Biochemist: The target is a cyanobacterial protein built from TPR and Sel1-like repeats, possibly one domain of a larger protein.

Its sequence is: MLRTLFPIVLTVSLVATPYVGMTQSIEQLFQQGNQAQNEGRYREAESIWRQIISIDSNNAIAYFYIGLALRKQGKLEEATAAYKKAIELDPNYSFAYNNMGNALRKQGKLEEAIAAYKKAIELDPNDAFAYNNMGLALDDQGKLEEAIAAYKKAIELDPNYATAYYNMGNALNRQGKLEEAIAAYKKAIELDPNYSFAYNNMGVALRKQGKYDEAIAAYKKAIEINPNYAFAYNNMGVALRKQGKYDEAIAAYKKAIEINPNDAFGYNNMGLALDDQGKYDEAIAAHKKALEIDPNLVLAQNNLKEAERLLAINNNPPLPNIDDRDYLPTETQEGLVQLGESNPPDFYRNFRD

The starting minibinder, 87 residues long, is: MSENKLSFKAKDLAEEIKKHMKKLPKSSGLHRLLKQFLRAVKKYKPDEKVSIDLVNKEMGSLDQLNDDEMKKGRQIIDEIIEKAKKK

Folding the sequences together gives this model.
Amino acid sequence: MLRTLFPIVLTVSLVATPYVGMTQSIEQLFQQGNQAQNEGRYREAESIWRQIISIDSNNAIAYFYIGLALRKQGKLEEATAAYKKAIELDPNYSFAYNNMGNALRKQGKLEEAIAAYKKAIELDPNDAFAYNNMGLALDDQGKLEEAIAAYKKAIELDPNYATAYYNMGNALNRQGKLEEAIAAYKKAIELDPNYSFAYNNMGVALRKQGKYDEAIAAYKKAIEINPNYAFAYNNMGVALRKQGKYDEAIAAYKKAIEINPNDAFGYNNMGLALDDQGKYDEAIAAHKKALEIDPNLVLAQNNLKEAERLLAINNNPPLPNIDDRDYLPTETQEGLVQLGESNPPDFYRNFRD
Amino acid sequence: MSENKLSFKAKDLAEEIKKHMKKLPKSSGLHRLLKQFLRAVKKYKPDEKVSIDLVNKEMGSLDQLNDDEMKKGRQIIDEIIEKAKKK
């Protein structure tokens, strides 16, 4: 129901003459640009923001939104330039520094990204997003202690920031501080009980501790929340394989593959479980499928060679020696058992929170 | 340079922001964004006029949210603008 009875300020239906050109207000253009952006029409959004520039060439907010649209188009250097123009026009525009940091981080220009985030923080020391984002850039540099400090500051500013707890858990997990990582993931889960990524990554930390039953329970919770979470099925398969539950591991890997048929790690891991069962022909087929998807997957290359070696031994066993001291079975499968684990806890990052 | 910009009393924006915050889980990114928006508005005296530029700046933070929250956030901010305009 329309609330106004007036023509919109005497009407917005002004007939555009060929040379007038300017029939819309900056406010209307902002609304249209926002609509285009929310609908994923980023080139259109950029064009609309640039119309604002044609009316007001010093509009820092319009340059900021040009940067957003360019970033969504993957034009990261152009996005950075647009954010710099916004900053030139308004040096106190903390969001422009933060979003420039996001674009720089995506380019891998991590030192510049961190400098931009620090400026955003200087201008707004209460911006929990900026601290979390700086933590991600520090994390990308491998500066895990500094990353954790930044995440802790984000948490101090907003104790309900589930994603910051999750990101801190990831950094702690990479440091091998597994009990602290699990505590951080549990806090993220307490704050957001449907945080499937936090359940999955807690499962990885539990598996690293050798707590396979607890890891599997965590993966199952991630799967219950998101039944299409291929990584959680794969990770559950790894934990099941470590328990010697090879049929269950293979069923979990098959579900991961069904969800993501182009996941070379799922095929490789299934091949390892098949190898553990002595089903070398099937293992070879699975490892070959992994290499078909990713020819440069060294783990699958090595696992294929080992499976082929084991098949050859199985078909043509070495003749028994008369003296046991002169005959040894083939080497243990230690390398084979360890070569195929595919989803380290560090693959997932939540940048957007 | 003088511009004929839409503006609002800070107290009217703050009231509408608080109404929407109460409907959101405190752990949501959108609640955090609205809390940030409220903090920016509270820098003004209650009867002081705040231009649409502040709103447009704060909407830039929507890009930090997931797609579902971003769409909901846009709707909420539009409602805040409309309600505050009526004052």
């Amino acid at each position: 129901m329309l609330r106004t009875l007036f023509p919109i300020v005497l009407t917005v239906s002004l007939v555009a003459t060929p040379y007038v050109g300017m029939t819309q207000s900056i406010e209307q253009l902002f609304q249209q640009g926002n609509q285009a952006q929310n609908e994923g029409r980023y080139r259109e959004a950029e064009s609309i923001w640039r119309q604002i520039i044609s009316i007001d060439s010093n509009n820092a907010i319009a340059y900021f939104y040009i940067g957003l649209a360019l970033r969504k188009q993957g034009k990261l250097e152009e996005a950075t330039a647009a954010y710099k123009k916004a900053i030139e026009l308004d040096p106190n525009y903390s969001f422009a520094y933060n979003n420039m940091g996001n674009a720089l981080r995506k380019q891998g220009k991590l030192e510049e990204a961190i400098a931009a985030y620090k400026k955003a923080i200087e201008l707004d020391p209460n911006d929990a997003f900026a601290y979390n984002n700086m933590g991600l850039a520090l994390d990308d540099q491998g500066k895990l202690e500094e990353a954790i400090a930044a995440y802790k500051k984000a948490i101090e500013l907003d104790p309900n920031y589930a994603t910051a707890y999750y990101n801190m858990g990831n950094a702690l997990n990479r440091q091998g501080k597994l009990e602290e990582a699990i505590a951080a993931y549990k806090k993220a889960i307490e704050l957001d009980p449907n945080y499937s990524f936090a359940y999955n990554n807690m499962g990885v930390a539990l598996r690293k501790q050798g707590k396979y039953d607890e890891a599997i329970a965590a993966y199952k919770k991630a799967i219950e929340i998101n039944p299409n979470y291929a990584f959680a099925y794969n990770n559950m398969g790894v934990a099941l394989r470590k328990q010697g539950k090879y049929d269950e591991a293979i069923a979990a890997y098959k579900k991961a593959i069904e969800i993501n048929p182009n996941d070379a790690f799922g095929y490789n891991n299934m091949g390892l479980a098949l190898d553990d069962q002595g089903k070398y022909d099937e293992a070879i087929a699975a490892h070959k499928k992994a290499l078909e998807i990713d020819p440069n997957l060294v783990l699958a290359q090595n696992n294929l060679k080992e499976a082929e070696r084991l098949l050859a031994i199985n078909n043509n066993p070495p003749l028994p020696n008369i003296d046991d001291r002169d005959y040894l079975p083939t080497e243990t499968q230690e390398g084979l058992v360890q070569l195929g684990e595919s989803n380290p806890p560090d693959f997932y990052r939540n940048f957007r929170d | 340079m003088s511009e004929n910009k839409l503006s609002f009393k800070a107290k009217d924006l703050a009231e509408e922001i608080k109404k929407h915050m109460k409907k959101l889980p405190k752990s949501s990114g959108l609640h955090r964004l609205l809390k940030q928006f409220l903090r920016a508005v509270k820098k003004y005296k209650p009867d002081e006029k705040v231009s649409i530029d502040l709103v447009n700046k704060e909407m830039g933070s929507l890009d930090q949210l997931n797609d579902d929250e971003m769409k909901k956030g846009r709707q909420i901010i539009d409602e805040i603008i409309e309600k505050a305009k009526k004052k």

Where does it sit?

Structural biologist: Across the target's repeated helices and their connecting loops, among aromatics such as Y65, F95 and F129, several asparagines, and loop aspartates. Every structure and outcome here is predicted, and none is measured. I reserve names like F95 for target residues and say "position" for the binder. Each trial modifies the baseline, the best design so far.

Biochemist: Trial 1 changes Q to M at position 36 in helix 2 and G to W at position 60 in helix 3. Would I regret ordering it?

Structural biologist: The glutamine touches F95 and hydrogen-bonds to D127; the glycine's backbone bonds to Y65. You probably would, as predicted binding is far worse. Methionine meets F95, D127 and F129, and tryptophan meets F64 and F95, but both hydrogen bonds disappear and the binder shifts. The bulky ring may keep helix 3 from sitting close.

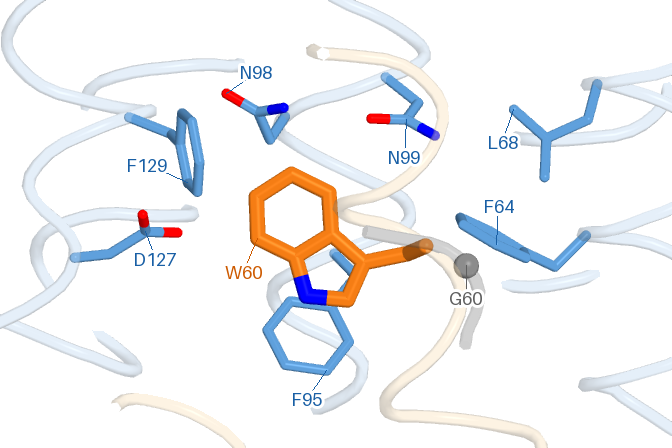
G to W at position 60 near target F64 and F95, with the old residue gray, the new one orange and target residues blue. Here and below, any dashes link polar atoms that lie close in one sampled model; some don't hold up in repeat predictions, and the text doesn't count them.

Biochemist: Trial 2 puts K to M at position 57 in helix 3 and K to Y at position 86 in helix 4. How does affinity change?

Structural biologist: The first lysine lies against I61 and Y93 and forms a salt bridge with D90; the second has no stable contact. Predicted affinity falls sharply. Methionine keeps the packing, tyrosine grazes M1, and the binder moves. Losing the charge that pairs with D90 is a plausible cause.

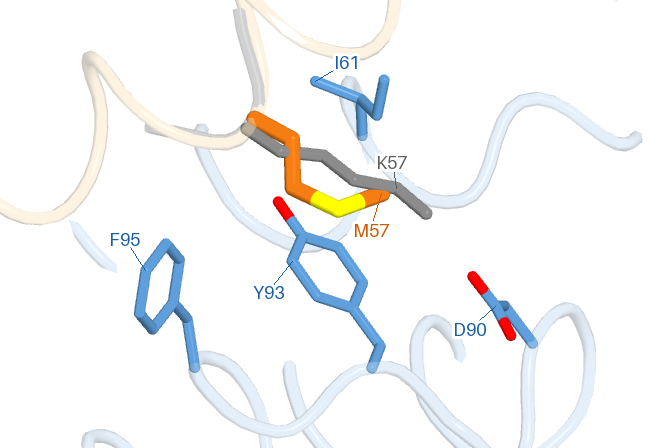
K to M at position 57, with target I61, D90 and Y93.

Biochemist: Does trial 3, M to N at position 59 in helix 3 and E to R at position 82 in helix 4, bind better?

Structural biologist: The methionine rests on N34, while the glutamate has no lasting partner on the target. No, it is predicted to bind far worse. No reliable bound arrangement emerges, so contacts cannot explain it. Asparagine's poor fit in helices might contribute.

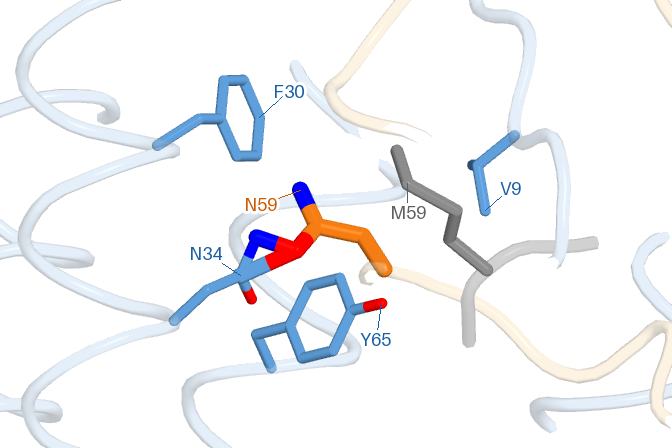
M to N at position 59, with target F30, N34 and Y65.

Biochemist: Trial 4 is R to K at position 39 in helix 2 and S to T at position 61 in helix 3. Beneficial, detrimental or neutral?

Structural biologist: The arginine pairs with D124, leans on N126 and hydrogen-bonds to its backbone; the serine skims F95. Strongly detrimental, by prediction. Threonine settles against F95, but lysine holds no steady contact. Charge alone may be insufficient without arginine's reach and broad, hydrogen-bonding tip.

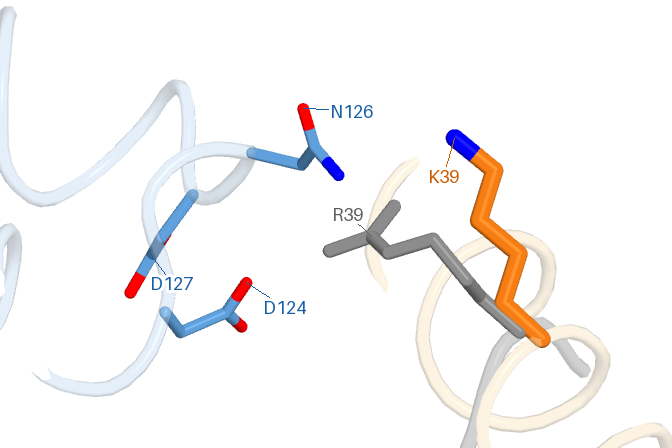
R to K at position 39, with target D124, N126 and D127.

Biochemist: What's the verdict on trial 5: S to V at loop position 27, L to Q at position 33 in helix 2, and S to T at position 61?

Structural biologist: The loop serine touches L191 and hydrogen-bonds to its backbone, the leucine brushes F129, and the other serine brushes F95. Unfavorable, with weaker predicted binding. Valine still touches L191 but loses the bond, glutamine only grazes F129, and threonine contacts F95. The missing bond or the added polarity beside F129 could be responsible.

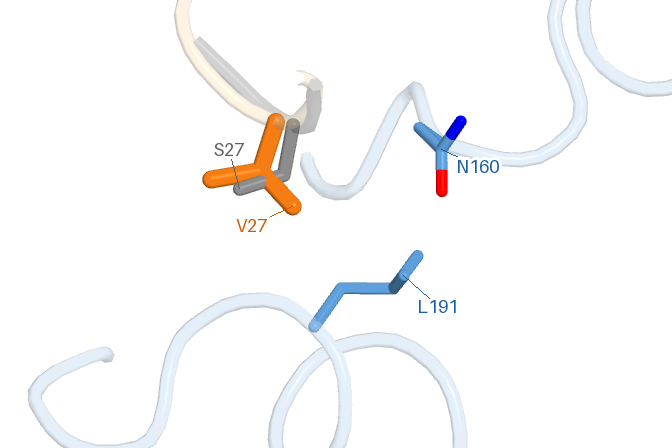
S to V at position 27, with target N160 and L191.

Biochemist: Would I regret trial 6, R to K at position 32 in helix 2 with G to R at position 60?

Structural biologist: The original arginine lies against F129, D158 and Y161, with salt bridges to D158 and D353; the glycine bonds to Y65. Probably, since computed binding is much weaker. The binder cannot be placed with confidence. Shortening a well-connected side chain and crowding the glycine's site are both suspects.

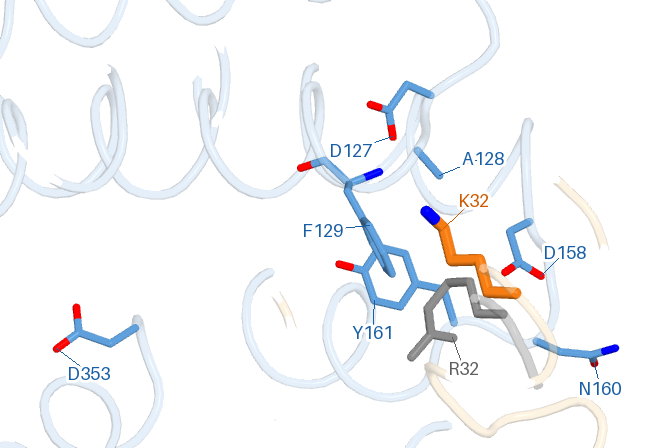
R to K at position 32, with target F129, D158, Y161 and D353.

Biochemist: How does trial 7, L to V at position 33 and M to R at position 59, affect affinity?

Structural biologist: The leucine scarcely reaches F129, and the methionine contacts N34. Predicted affinity rises, and this replaces the starting design as the baseline. Valine now packs against F129, while arginine keeps the N34 contact. Closer packing or a more polar neighbor for N34 may help, but neither change is isolated.

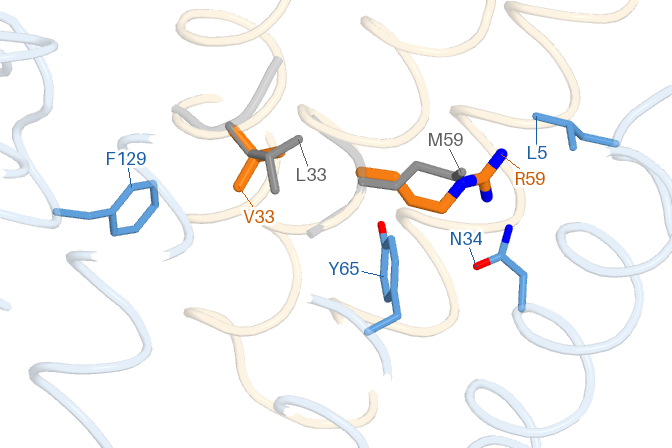
M to R at position 59 and L to V at position 33, with target N34, Y65 and F129.

Biochemist: Trial 8 has I to E at position 52 in helix 3 and L to F at loop position 65. Does it bind better?

Structural biologist: The isoleucine lightly touches E27, and the leucine sits on F129. No, modelled binding is far weaker. Phenylalanine contacts F129 and R352 and bonds through its backbone to K72, but position 64 loses its hydrogen bonds to N99 and N133. The new glutamate also lies near E27, so repulsion probably adds to the cost, despite some new bonds elsewhere.

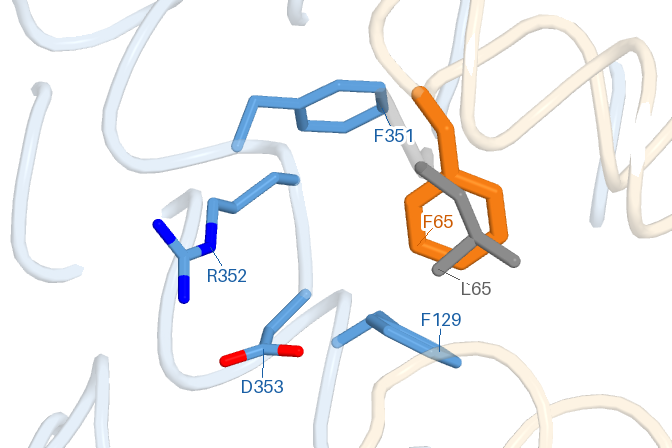
L to F at position 65, with target F129 and R352.

Biochemist: Choose a label for trial 9: D to S at position 63 and Q to N at position 64 in helix 3, plus E to D at position 69 in helix 4.

Structural biologist: The old aspartate touches L68 and pairs with R71. The glutamine bonds to N99 and N133 and touches F129; the glutamate has no regular contact. Beneficial in the prediction, so all three join the baseline. The binder shifts, serine keeps L68 and bonds to N99, and asparagine keeps F129 while bonding to N98 and N133. Position 69 stays unengaged. Short polar groups seem to suit the target's asparagines, whose amides both donate and accept hydrogen bonds.

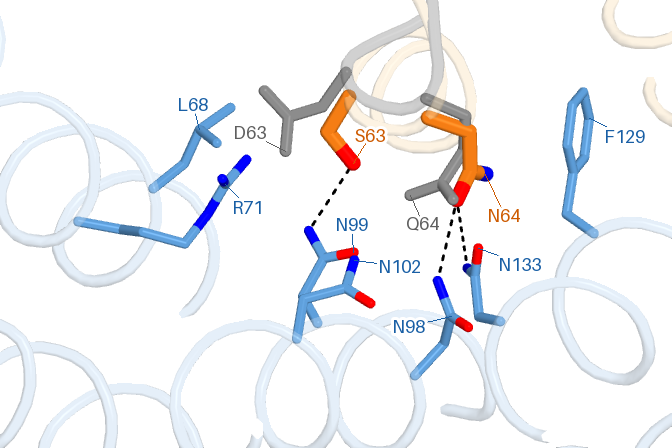
Q to N at position 64 and D to S at position 63, with target L68, N98, N99 and N133.

Biochemist: And the verdict on trial 10, S to R at position 27 and N to M at position 64?

Structural biologist: The serine bonds to the L191 backbone, and the asparagine to N98 and N133. Very unfavorable for predicted binding. Arginine preserves the L191 contacts. Methionine lies against N98, N99 and F129 without hydrogen bonds, suggesting that filling this space cannot substitute for pairing with its amides.

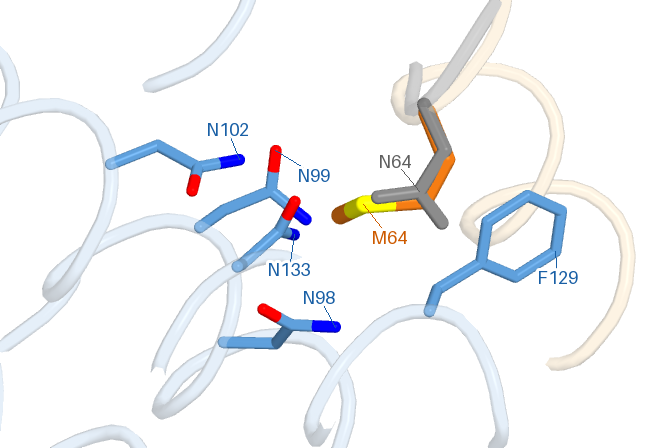
N to M at position 64, with target N98, N99, F129 and N133.

Biochemist: Trial 11 combines K to D at position 57 with L to F at position 65. Is that an order I'd regret?

Structural biologist: The lysine contacts I61 and Y93 and pairs with D90; the leucine touches F129. Probably, because expected binding drops steeply. There is no trustworthy placement to inspect. Reversing the charge near D90 could cause repulsion, though this phenylalanine also appears in another poor variant.

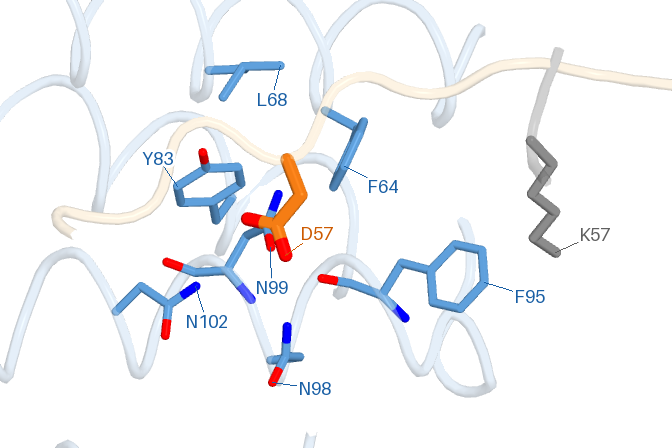
K to D at position 57, with the variant overlaid on the earlier design's pose and target F64, L68 and F95 drawn.

Biochemist: What happens to affinity in trial 12, with E to H at position 58 in helix 3 and R to Y at position 74 in helix 4?

Structural biologist: The glutamate rests against F95 and the arginine against N38. Computed affinity increases, and both changes enter the baseline. Histidine keeps F95, while tyrosine keeps N38 and adds a hydrogen bond to Q37. Position 57 also gains contact with F95, although position 39 loses its D124 salt bridge. The new bond or better packing around F95 may explain the gain.

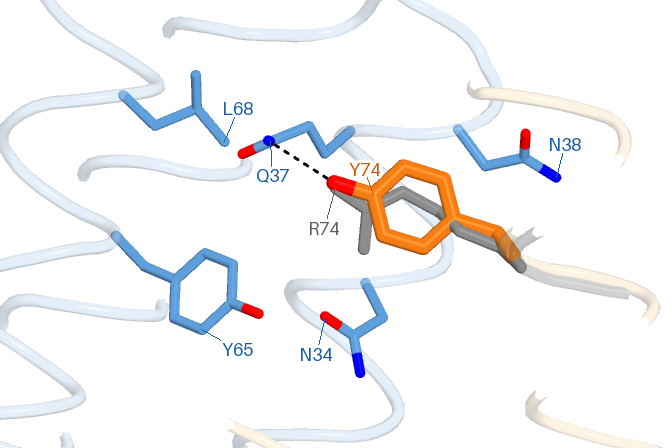
R to Y at position 74, with target N34, Q37 and N38.

Biochemist: Does trial 13, L to T at position 65 and K to P at position 71 in helix 4, improve binding?

Structural biologist: The leucine contacts F129 and the lysine N38. No, predicted binding is worse. Threonine leaves F129 and only brushes R352 and D353. Proline still touches N38 but may strain the helix, so either change could hurt.

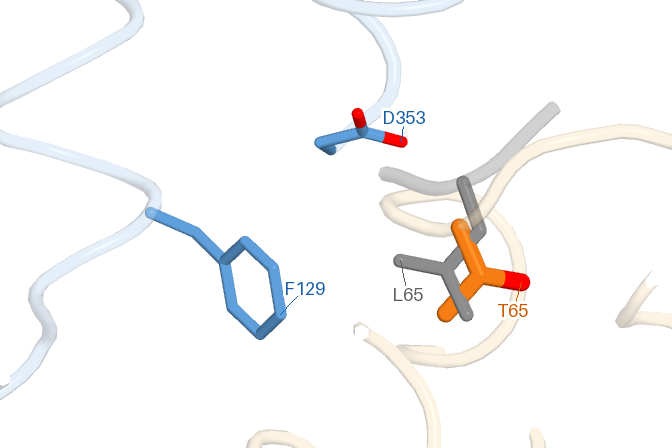
L to T at position 65, with target F129 and D353.

Biochemist: Which label fits trial 14, L to M at position 65 and K to I at position 71?

Structural biologist: The old contacts are again F129 and N38, respectively. Detrimental, as modelled. Isoleucine retains N38, but methionine gives up F129 for glancing contact with R352 and D353. A decline without proline suggests that leucine's fit against F129 matters, although both trials also remove the lysine.

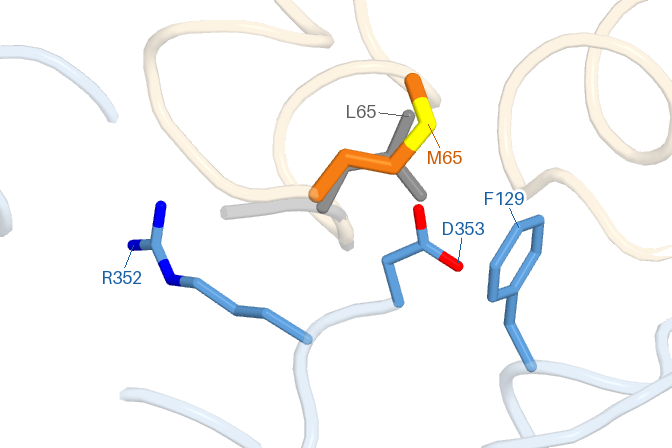
L to M at position 65, with target F129, R352 and D353.

Biochemist: What's your verdict on trial 15, R to S at position 39 and R to Y at position 59?

Structural biologist: These arginines touch N126 and N34, respectively. Unfavorable: predicted binding weakens. Serine has no stable contact, while tyrosine keeps N34. Position 6 also loses E27, and position 74 its bond to Q37. Serine may be too short to reach N126, but those indirect losses could matter too.

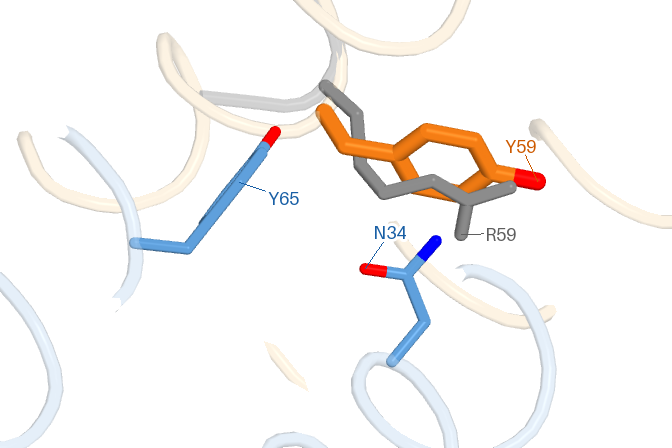
R to Y at position 59, with target N34 and Y65.

Biochemist: Would I regret trial 16, Q to M at position 36 and N to E at position 56 in helix 3?

Structural biologist: The glutamine touches F95 and bonds to D127; the asparagine touches F30 and bonds through its backbone to Y65. Not really: predicted binding is about the same, and the baseline stays. Methionine trades its hydrogen bond for packing across F95, D127 and F129. Glutamate keeps the old contacts and adds a bond to N34, while position 6 loses E27 and position 74 its Q37 bond. Gains and losses may cancel. This also points toward tryptophan as the problem in trial 1, though the backgrounds differ.

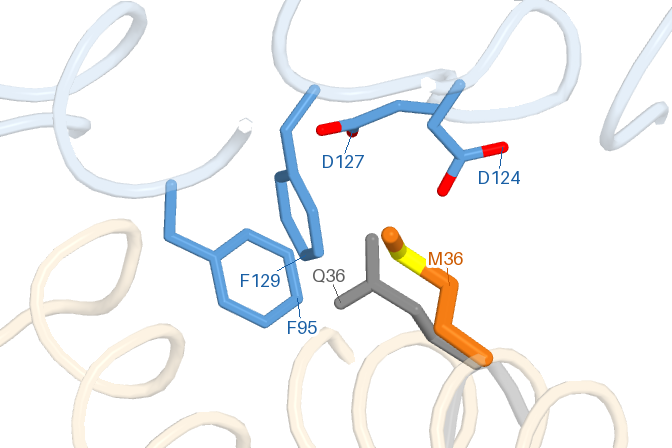
Q to M at position 36, with target F95, D127 and F129.

Biochemist: Which design is best overall?

Structural biologist: The one from trial 12, which also carries the changes from trials 7 and 9. It is predicted to bind far better than the start, with a confidently modelled interface.

Its sequence is: MSENKLSFKAKDLAEEIKKHMKKLPKSSGLHRVLKQFLRAVKKYKPDEKVSIDLVNKHRGSLSNLNDDDMKKGYQIIDEIIEKAKKK

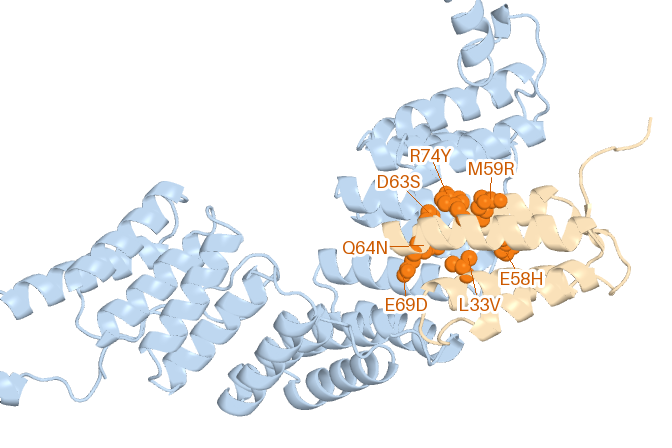
The final complex, with the target pale blue, the binder pale orange and side chains that differ from the start as orange spheres.

Biochemist: So what does this target want from a binder?

Structural biologist: Because the changes come in groups, individual preferences are inferences. The predictions favor short hydrogen-bonding residues at positions 63 and 64, facing N98, N99 and N133, with valine at position 33 and leucine at position 65 against F129. They favor arginine at position 32 and lysine at position 57, which combine packing with salt bridges to D158 and D90, and arginine's reach at position 39. Glycine at position 60 appears to allow a close approach to Y65. Histidine at position 58, arginine at position 59 and tyrosine at position 74 accompany gains around F95, N34 and Q37.

They disfavor bulk at position 60, acidic side chains facing E27 or D90, a nonpolar residue at position 64, shortening the arginines at positions 32 and 39, and replacing the leucine at position 65.